A binder for this site has to cover a mixed surface, where aromatic and aliphatic side chains from helices and strands lie among charged groups and loops. The chemical problem is to bury the greasy parts without leaving polar groups short of partners. The target is a regulatory protein from Saccharophagus degradans, or possibly one domain of it.

Target sequence: MSNKYELVGLPSIKAAALHLTIPRSDVSEEMGPAVNAVLGAITNAGLSPVGPMFAYHLSVFDTHFDFEVGFPIADDLAPVGKVRTIDLPAVSAFKTTHIGPYTGLYEAWTAFGAEYKARYPQQTRKQLFREIYRVGPETTLNETKWETDLFIPISHS

The starting point is a 65-residue minibinder that meets the target mainly through four strands.

Starting sequence: MSEDEYEISDVTSPILYRIIKGKKRVVRKVYMKFGYAKIGDDLFLVPEVTKIEEIDEEDVTEEDL

Predicted starting complex, target first:
């Protein structure tokens, strides 16, 4: 069963990640190498990802990304270059899932943001949101089956 | 939407996934463009997959990495 928009509890998740603070115009040049650096570090340590690629947004800027990109792992990883073991914290979060091609993510975020404002009008937090690419091209070539989870944390107050 | 933006770059970056397909191991090269969507003051990552290739893991070269 799925509701389009729901409040969920997320567990703590151990991950290998690389922190990027980059101008938005640099994301096209920086993302591929960053993701491959994380995957390479995991593989070279004799590990495998135990979950999907994620972006964990730490700060909100209209000109820059400030996020950690990476993959869940089962065991700690010694630092490799800029790749680190991190913990995604356990948190209550407002969630939606986009089904289909990534070209639909703009509309998905727009609708999700509108519902977030309507349901949580006193929340001012704009950071610590997550994009989790739960089912993507690593799993299936059929883009109509891709699943992308979007999360906005909800404060305790 | 004069305040909102949606942009996908022309720059393509391959991401290399190691996949087990039945009894063999392959590297799936996923060629992606990465861009952003600006909605209000927030930036969101927006990928686009442009090509997918598979190479048997034993055939991967240093240039693939």
């Amino acid at each position: 069963m799925s509701n389009k928009y729901e409040l969920v509890g997320l567990p703590s998740i151990k991950a290998a990640a690389l922190h990027l603070t980059i101008p938005r115009s640099d994301v096209s040049e920086e993302m591929g190498p960053a993701v491959n650096a994380v995957l390479g570090a995991i593989t070279n340590a004799g590990l495998s990802p135990v979950g999907p690629m994620f972006a964990y947004h730490l700060s909100v800027f209209d000109t820059h990304f400030d996020f950690e990109v990476g993959f869940p792992i089962a065991d700690d990883l010694a630092p490799v270059g800029k790749v680190r073991t991190i913990d995604l914290p356990a948190v209550s979060a407002f969630k939606t899932t986009h089904i289909g091609p990534y070209t639909g993510l703009y509309e998905a975020w727009t609708a999700f943001g509108a519902e977030y404002k309507a349901r949580y009008p006193q929340q001012t937090r704009k950071q610590l949101f997550r994009e989790i690419y739960r089912v993507g091209p690593e799993t299936t070539l059929n883009e109509t089956k891709w699943e992308t989870d979007l999360f906005i944390p909800i404060s305790h107050s | 939407m004069s305040e909102d933006e949606y942009e996908i770059s022309d720059v393509t970056s391959p991401i290399l996934y190691r996949i087990i397909k039945g009894k063999k191991r392959v590297v799936r090269k996923v060629y992606m463009k990465f861009g952003y969507a600006k909605i209000g003051d927030d930036l969101f990552l927006v990928p686009e997959v442009t090509k997918i290739e598979e190479i048997d893991e034993e055939d991967v070269t240093e240039e693939d990495l």

All structures and binding effects here are inferred by computation, not observed. Each design is built from the best so far, the incumbent, and compared with it. Swapped residues belong to the binder, and the residues they touch belong to the target.

The first design swaps Val30 to Ile in the third strand, where valine rests on the target's Pro137. Predicted affinity is essentially unchanged, and the start remains the incumbent. Isoleucine also reaches Glu138, but an extra methyl beside a charged loop residue probably buries little of value.

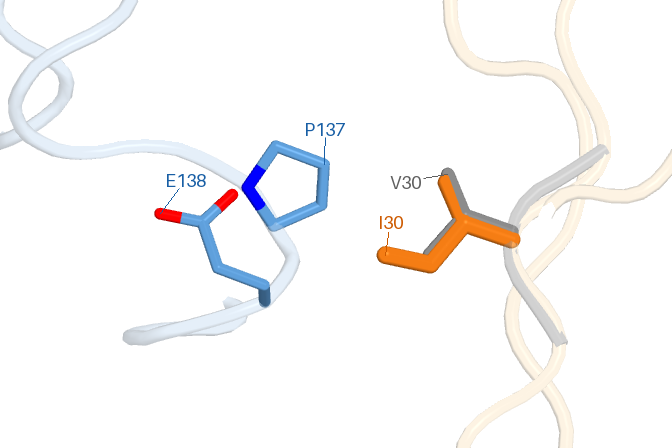
Val30 to Ile beside the target's Pro137 and Glu138, with the old side chain gray, the new one orange and target residues blue. Each close-up shows one of several predicted models, with close polar atoms joined by dashes; the text goes by what most predictions agree on, which may be fewer bonds.

Next come Met1 to Lys and Leu43 to Ile. Met1 has no steady partner, while Leu43, in the fourth strand, lies against Arg24, Asp62, His64 and Phe65. Computed binding holds level, and neither swap is kept. Lys1 stays free and Ile43 retains only Phe65, a loss of contact that this design appears to absorb.

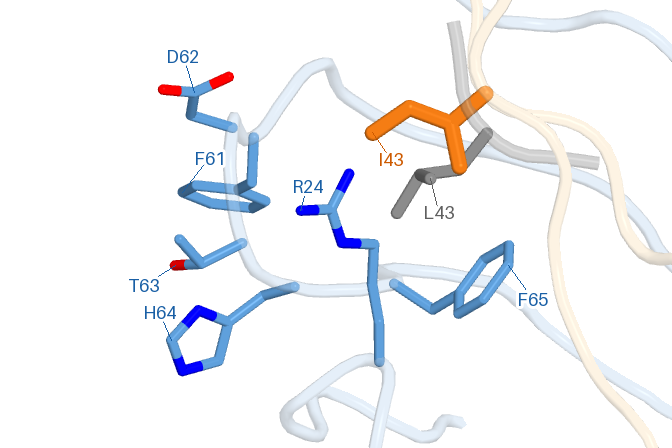
Leu43 to Ile among the target's Arg24, Asp62, His64 and Phe65.

Tyr17 to Arg is paired with Phe34 to Ser. The second-strand tyrosine covers Leu39, Phe71 and Glu138, and the third-strand phenylalanine meets Val27 and Met31. Predicted affinity decreases sharply, and the pair is dropped. The binder can no longer be placed reliably. Losing two rings from largely nonpolar patches is a plausible cause, though their shares cannot be separated.

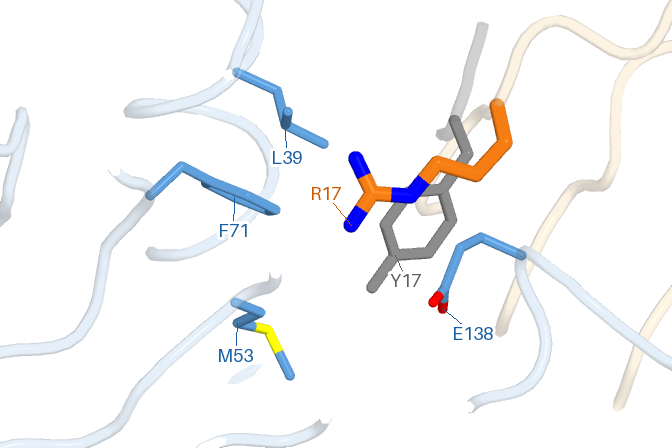
Tyr17 to Arg near the target's Leu39, Phe71 and Glu138.

In the first strand, Ser9 to Asn replaces a hydrogen bond donor or acceptor for Ser28. The design is expected to bind about as well as the incumbent, which stays. Asparagine bonds to the backbone of Ser25 instead, apparently an even trade along the same helix.

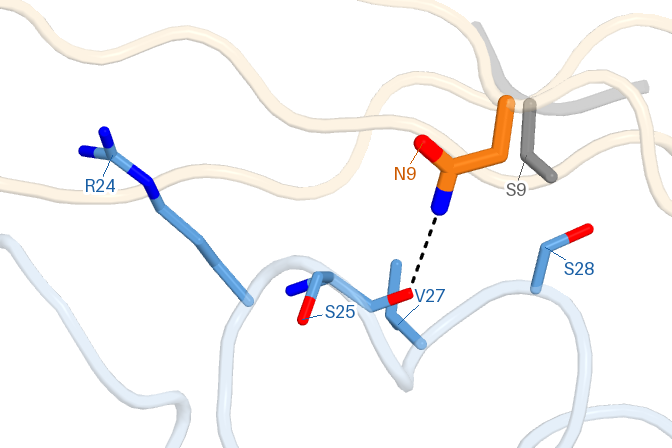
Ser9 to Asn by the target's Ser25 and Ser28.

Another design combines Val11 to Thr, at a loop residue touching Ser28 and Glu29, with Tyr17 to Phe, at the ring over Leu39, Phe71 and Glu138. Computed binding hardly moves, so both are set aside. Thr11 finds no lasting partner, and Phe17 keeps Phe71 and Glu138. The tyrosine hydroxyl seems dispensable.

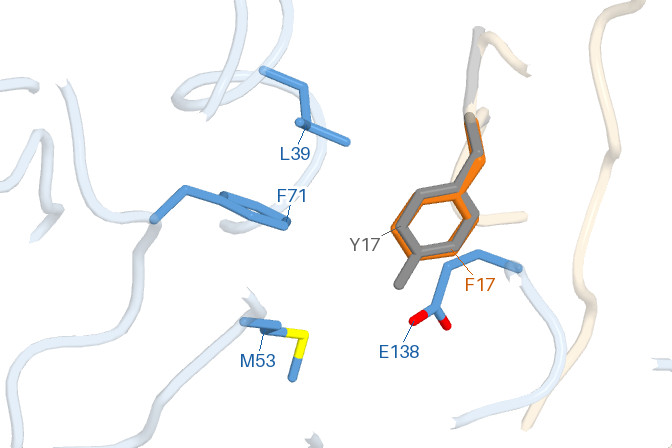
Tyr17 to Phe with the target's Leu39, Phe71 and Glu138.

Pro47 to Asp alters a fourth-strand residue lying against Tyr102 and Tyr133. Predicted affinity increases, and this becomes the incumbent. Aspartate still touches Tyr102 and now hydrogen bonds to Tyr133, while the binder's Glu48 gains contact with the target's Thr103. The new bond may help, as may removing proline, which lacks a backbone NH and often fits strands poorly.

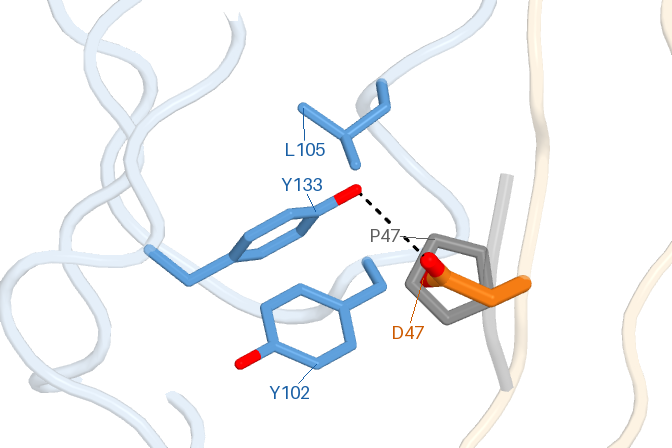
Pro47 to Asp next to the target's Tyr102 and Tyr133.

Glu3 to Asp, Val11 to Thr and Asp47 to Lys arrive together. Glu3 has no steady contact, Val11 touches Ser28, and Asp47 meets both tyrosines. Computed binding goes up, and all three are carried forward. Asp3 stays free, Thr11 only grazes Ser28, and Lys47 lies against both rings without the hydrogen bond. A long side chain may suit these aromatic faces, though no swap is isolated. Evidently position 47 needs neither that bond nor a negative charge.

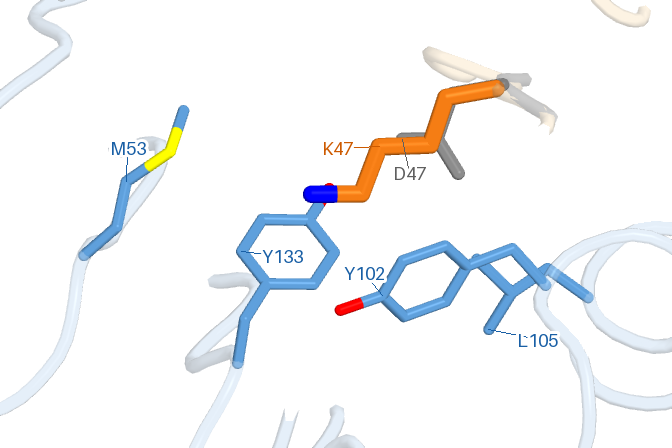
Asp47 to Lys beside the target's Tyr102 and Tyr133.

Lys38 to Ile and Asp42 to Val remove two charges. The third-strand lysine touches Asp62, and the fourth-strand aspartate meets Val60 and forms a salt bridge with Lys126. The result is expected to be a stronger binder and takes over as incumbent. Ile38 merely brushes Arg24 and Asp62, while Val42 sits against Val60 and Phe129. Elsewhere, the binder's Thr11 bonds to the target's Ser28 backbone, and the binder's Ile19 reaches the target's Glu138. Nonpolar burial may outweigh the salt bridge, and both new residues favor strands, but the credit belongs to the pair.

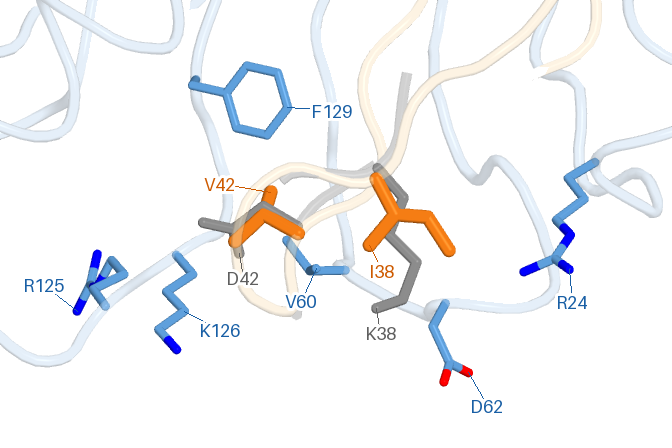
Asp42 to Val and Lys38 to Ile near the target's Val60, Asp62, Lys126 and Phe129.

The next swaps are Ile19 to His, Lys47 to Arg and Val49 to Thr. Ile19 touches Glu138, Lys47 the two tyrosines, and Val49, further along the fourth strand, Tyr102 and Trp146. Computed binding goes down steeply, and the incumbent stands. His19 nearly loses Glu138, Arg47 adds a hydrogen bond to Tyr133, and Thr49 keeps only Trp146. A hydroxyl between aromatic rings could be costly, although the histidine is also a suspect.

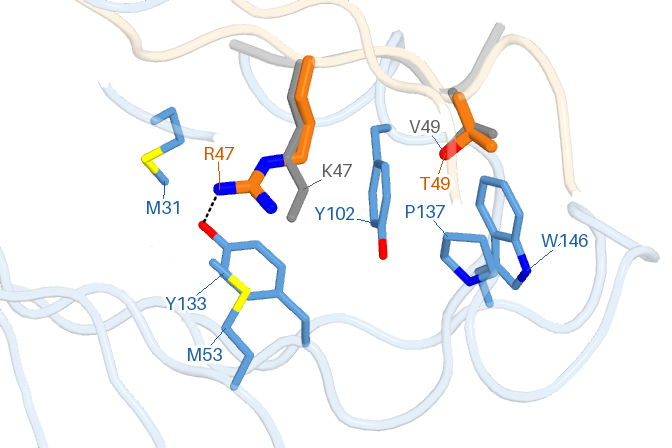
Lys47 to Arg and Val49 to Thr with the target's Tyr102, Tyr133 and Trp146.

Asp10 to Thr accompanies Tyr36 to Glu and Phe44 to Ile. Asp10 skims Ser28, Tyr36 bonds to Arg24 and lies against it and Phe65, and Phe44 meets Trp109 and Phe129. This is expected to be a much weaker binder and is discarded. Thr10 has no steady partner, Glu36 forms a salt bridge with Arg24, and Ile44 exchanges Phe129 for Tyr106. The new ion pair probably cannot repay the loss of two rings.

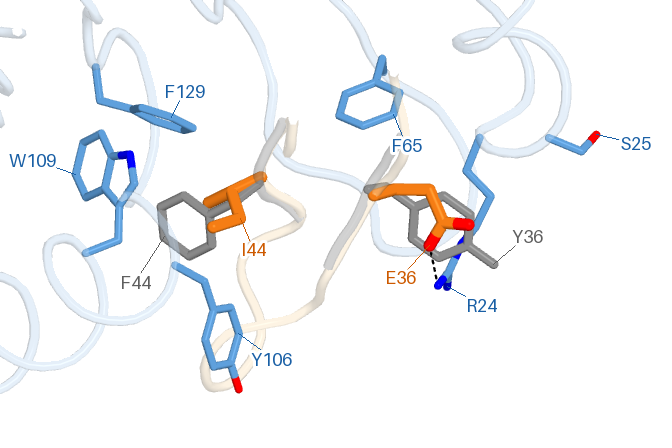
Tyr36 to Glu and Phe44 to Ile among the target's Arg24, Phe65, Tyr106, Trp109 and Phe129.

Val49 to Asp, made alone, changes the side chain touching Tyr102 and Trp146. Predicted affinity decreases greatly, so valine stays. Aspartate holds neither ring, presumably because a carboxylate prefers water to an aromatic surface. The threonine result fits a need for nonpolar contact here too.

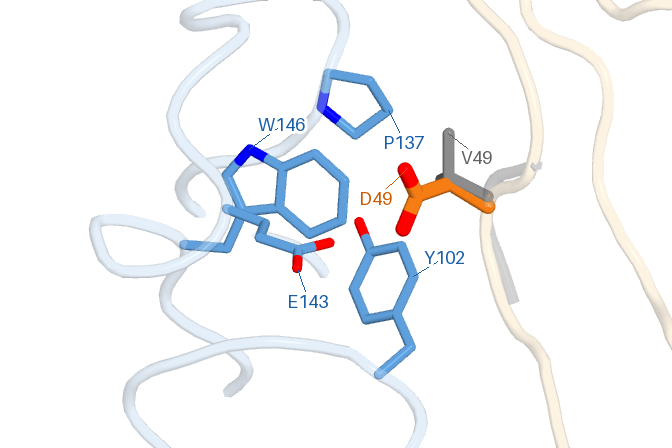
Val49 to Asp near the target's Tyr102 and Trp146.

Leu45 to Pro replaces the fourth-strand residue lying on Phe65 and Phe67. Computed binding goes far down, and leucine is retained. No dependable complex emerges. Proline likely both distorts the strand and leaves the phenylalanines poorly covered.

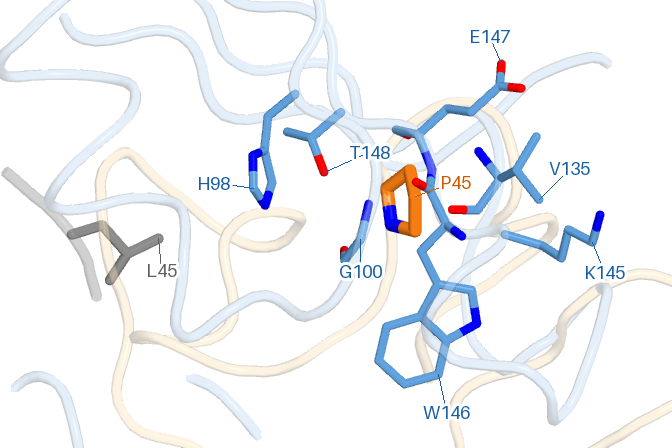
Leu45 to Pro, overlaid on the incumbent's pose, with the target's His98, Val135 and Trp146.

Lys47 to Arg now appears by itself, at the contact with Tyr102 and Tyr133. Predicted affinity stays about the same, and lysine remains. Arginine keeps both rings and bonds to Tyr133 for no evident gain. This points to His19, Thr49 or both as the trouble in the earlier triple swap.

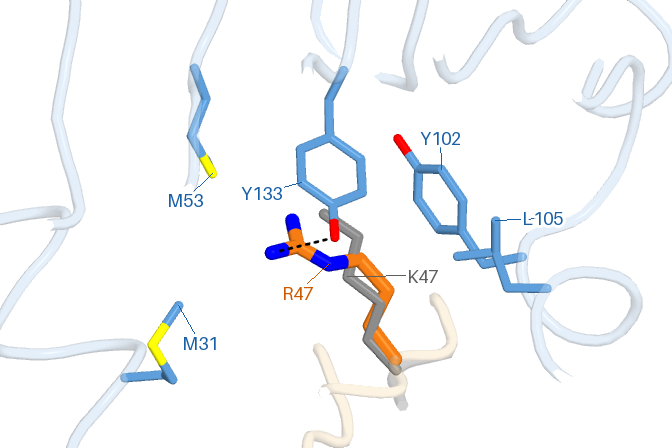
Lys47 to Arg beside the target's Tyr102 and Tyr133.

Ile15 to Ser is combined with Leu43 to Met. Ile15, in the second strand, touches Val35, and Leu43 still meets Arg24, Asp62, His64 and Phe65. The design is expected to be a far weaker binder and is not kept. Its placement is uncertain. Serine offers little to a valine, and flexible methionine may fit less snugly than leucine, so either could be responsible.

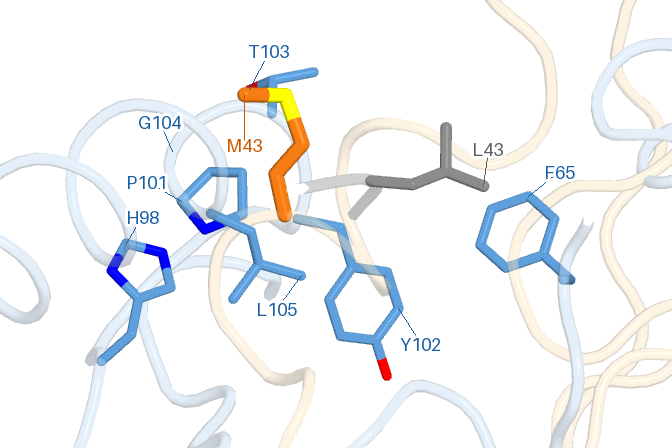
Leu43 to Met, overlaid on the incumbent's pose, with the target's Phe65, Tyr102 and Thr103.

Leu43 to Asn, Leu45 to Val and Lys47 to Ile rework the fourth strand, where the old side chains cover, respectively, the site from Arg24 to Phe65, the two phenylalanines and the two tyrosines. Computed binding goes down, and the incumbent holds. Asn43 keeps only Phe65, and Ile47 retains both tyrosines. Val45 trades Phe65 for Met31 and gains a backbone hydrogen bond to Glu131. Thinner packing around Phe65 may explain the decline.

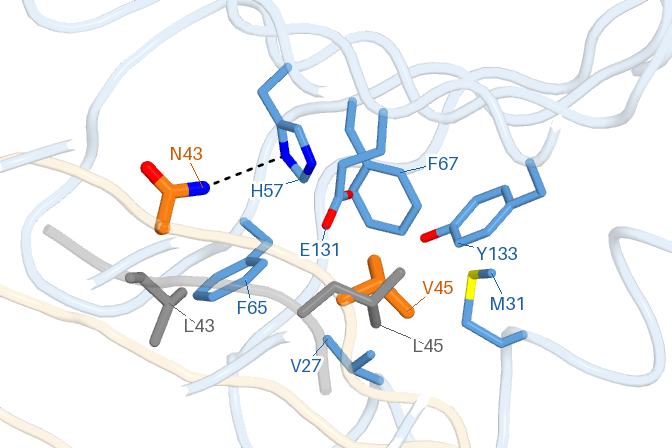
Leu45 to Val and Leu43 to Asn near the target's Met31, Phe65, Phe67 and Glu131.

Leu43 to Ile returns alone, at the same four-residue site. Predicted affinity decreases markedly, and the swap is rejected. The model finds no trustworthy arrangement, although this swap was tolerated alongside Lys1 in the starting design. Branching next to the backbone may fit worse now that nearby binder residues have changed, but the contacts do not explain the difference.

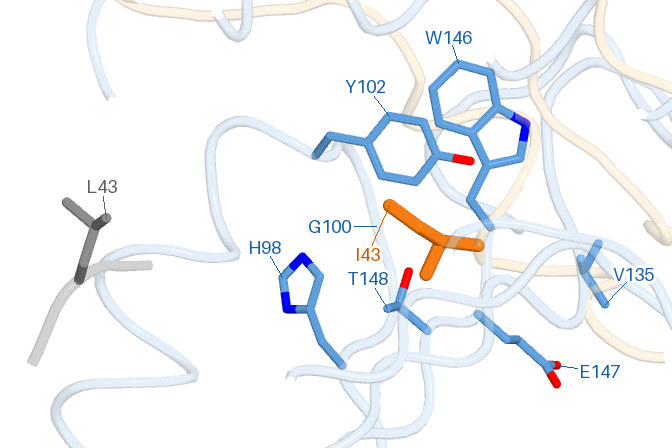
Leu43 to Ile, overlaid on the incumbent's pose, with the target's Tyr102, Val135 and Trp146.

Ile8 to Glu and Lys23 to Gly, at positions without steady target contacts, join Leu43 to Ile at the Phe65 site. Computed binding again goes down heavily, and nothing is kept. The complex is poorly defined. Ile43 alone does as much, so little can be learned about the other two.

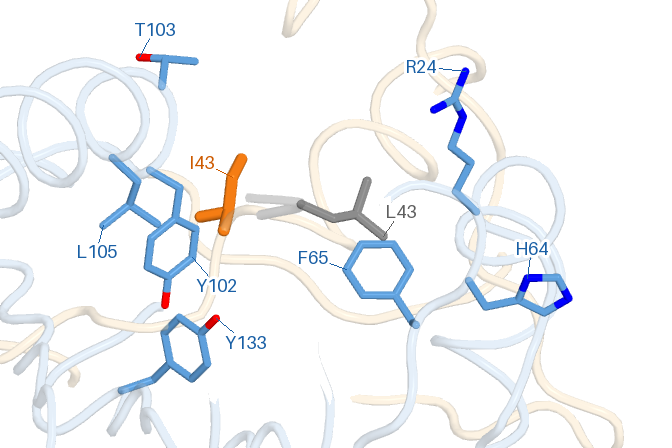
Leu43 to Ile, overlaid on the incumbent's pose, with the target's Arg24, His64 and Phe65.

Val30 to Glu and Phe44 to Tyr alter the contact with Pro137 and the one with Trp109 and Phe129. This is expected to be a much weaker binder, leaving the incumbent in place. No convincing docking results. Glutamate could be repelled by the target's Glu138, or the tyrosine hydroxyl could be stranded among rings.

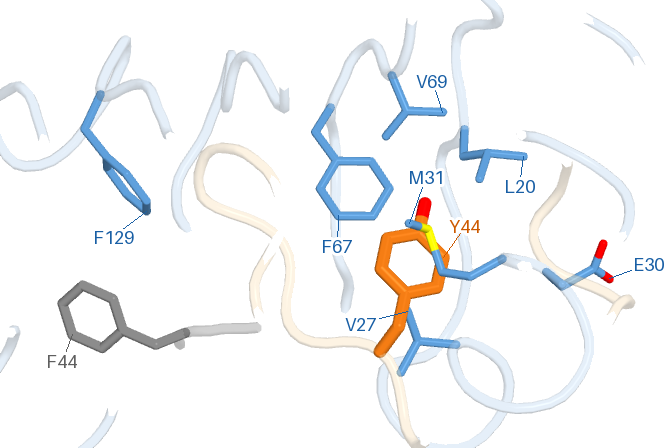
Phe44 to Tyr, overlaid on the incumbent's pose, with the target's Val27, Met31, Phe67 and Phe129.

The best design overall carries Glu3 to Asp, Val11 to Thr, Lys38 to Ile, Asp42 to Val and Pro47 to Lys. Its interface is modelled with confidence, and it is expected to be a far stronger binder than the start.

Final sequence: MSDDEYEISDTTSPILYRIIKGKKRVVRKVYMKFGYAIIGDVLFLVKEVTKIEEIDEEDVTEEDL

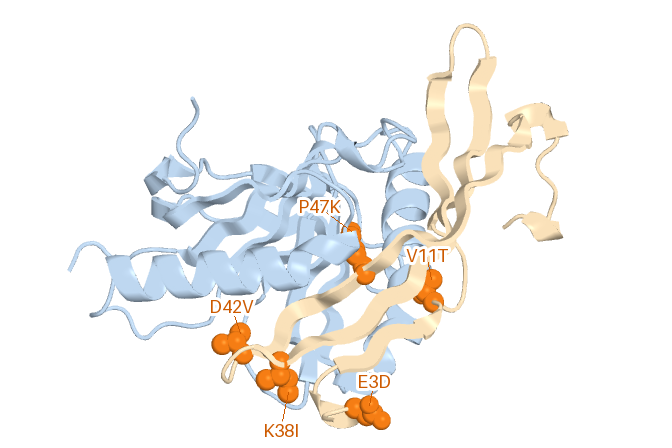
The final complex, with the target pale blue, the binder pale orange and side chains that differ from the start as orange spheres.

The predictions favor a binder whose fourth strand lays nonpolar side chains across the target's aromatic residues. Single swaps support the binder's Leu43 against the target's Phe65 and its neighbors, Leu45 on Phe65 and Phe67, and Val49 against Tyr102 and Trp146. At binder position 47, lysine and arginine serve about equally against the target's Tyr102 and Tyr133. Grouped swaps suggest, less firmly, keeping the binder's Ile38 and Val42, its Ile15, and aromatic rings at 17, 34, 36 and 44. The binder's Ser9 and Val30 tolerate the conservative swaps tried. The predictions argue against proline at 45 or 47, a carboxylate at 49, isoleucine at 43 in the final sequence, and giving up nonpolar packing for an extra hydrogen bond or salt bridge.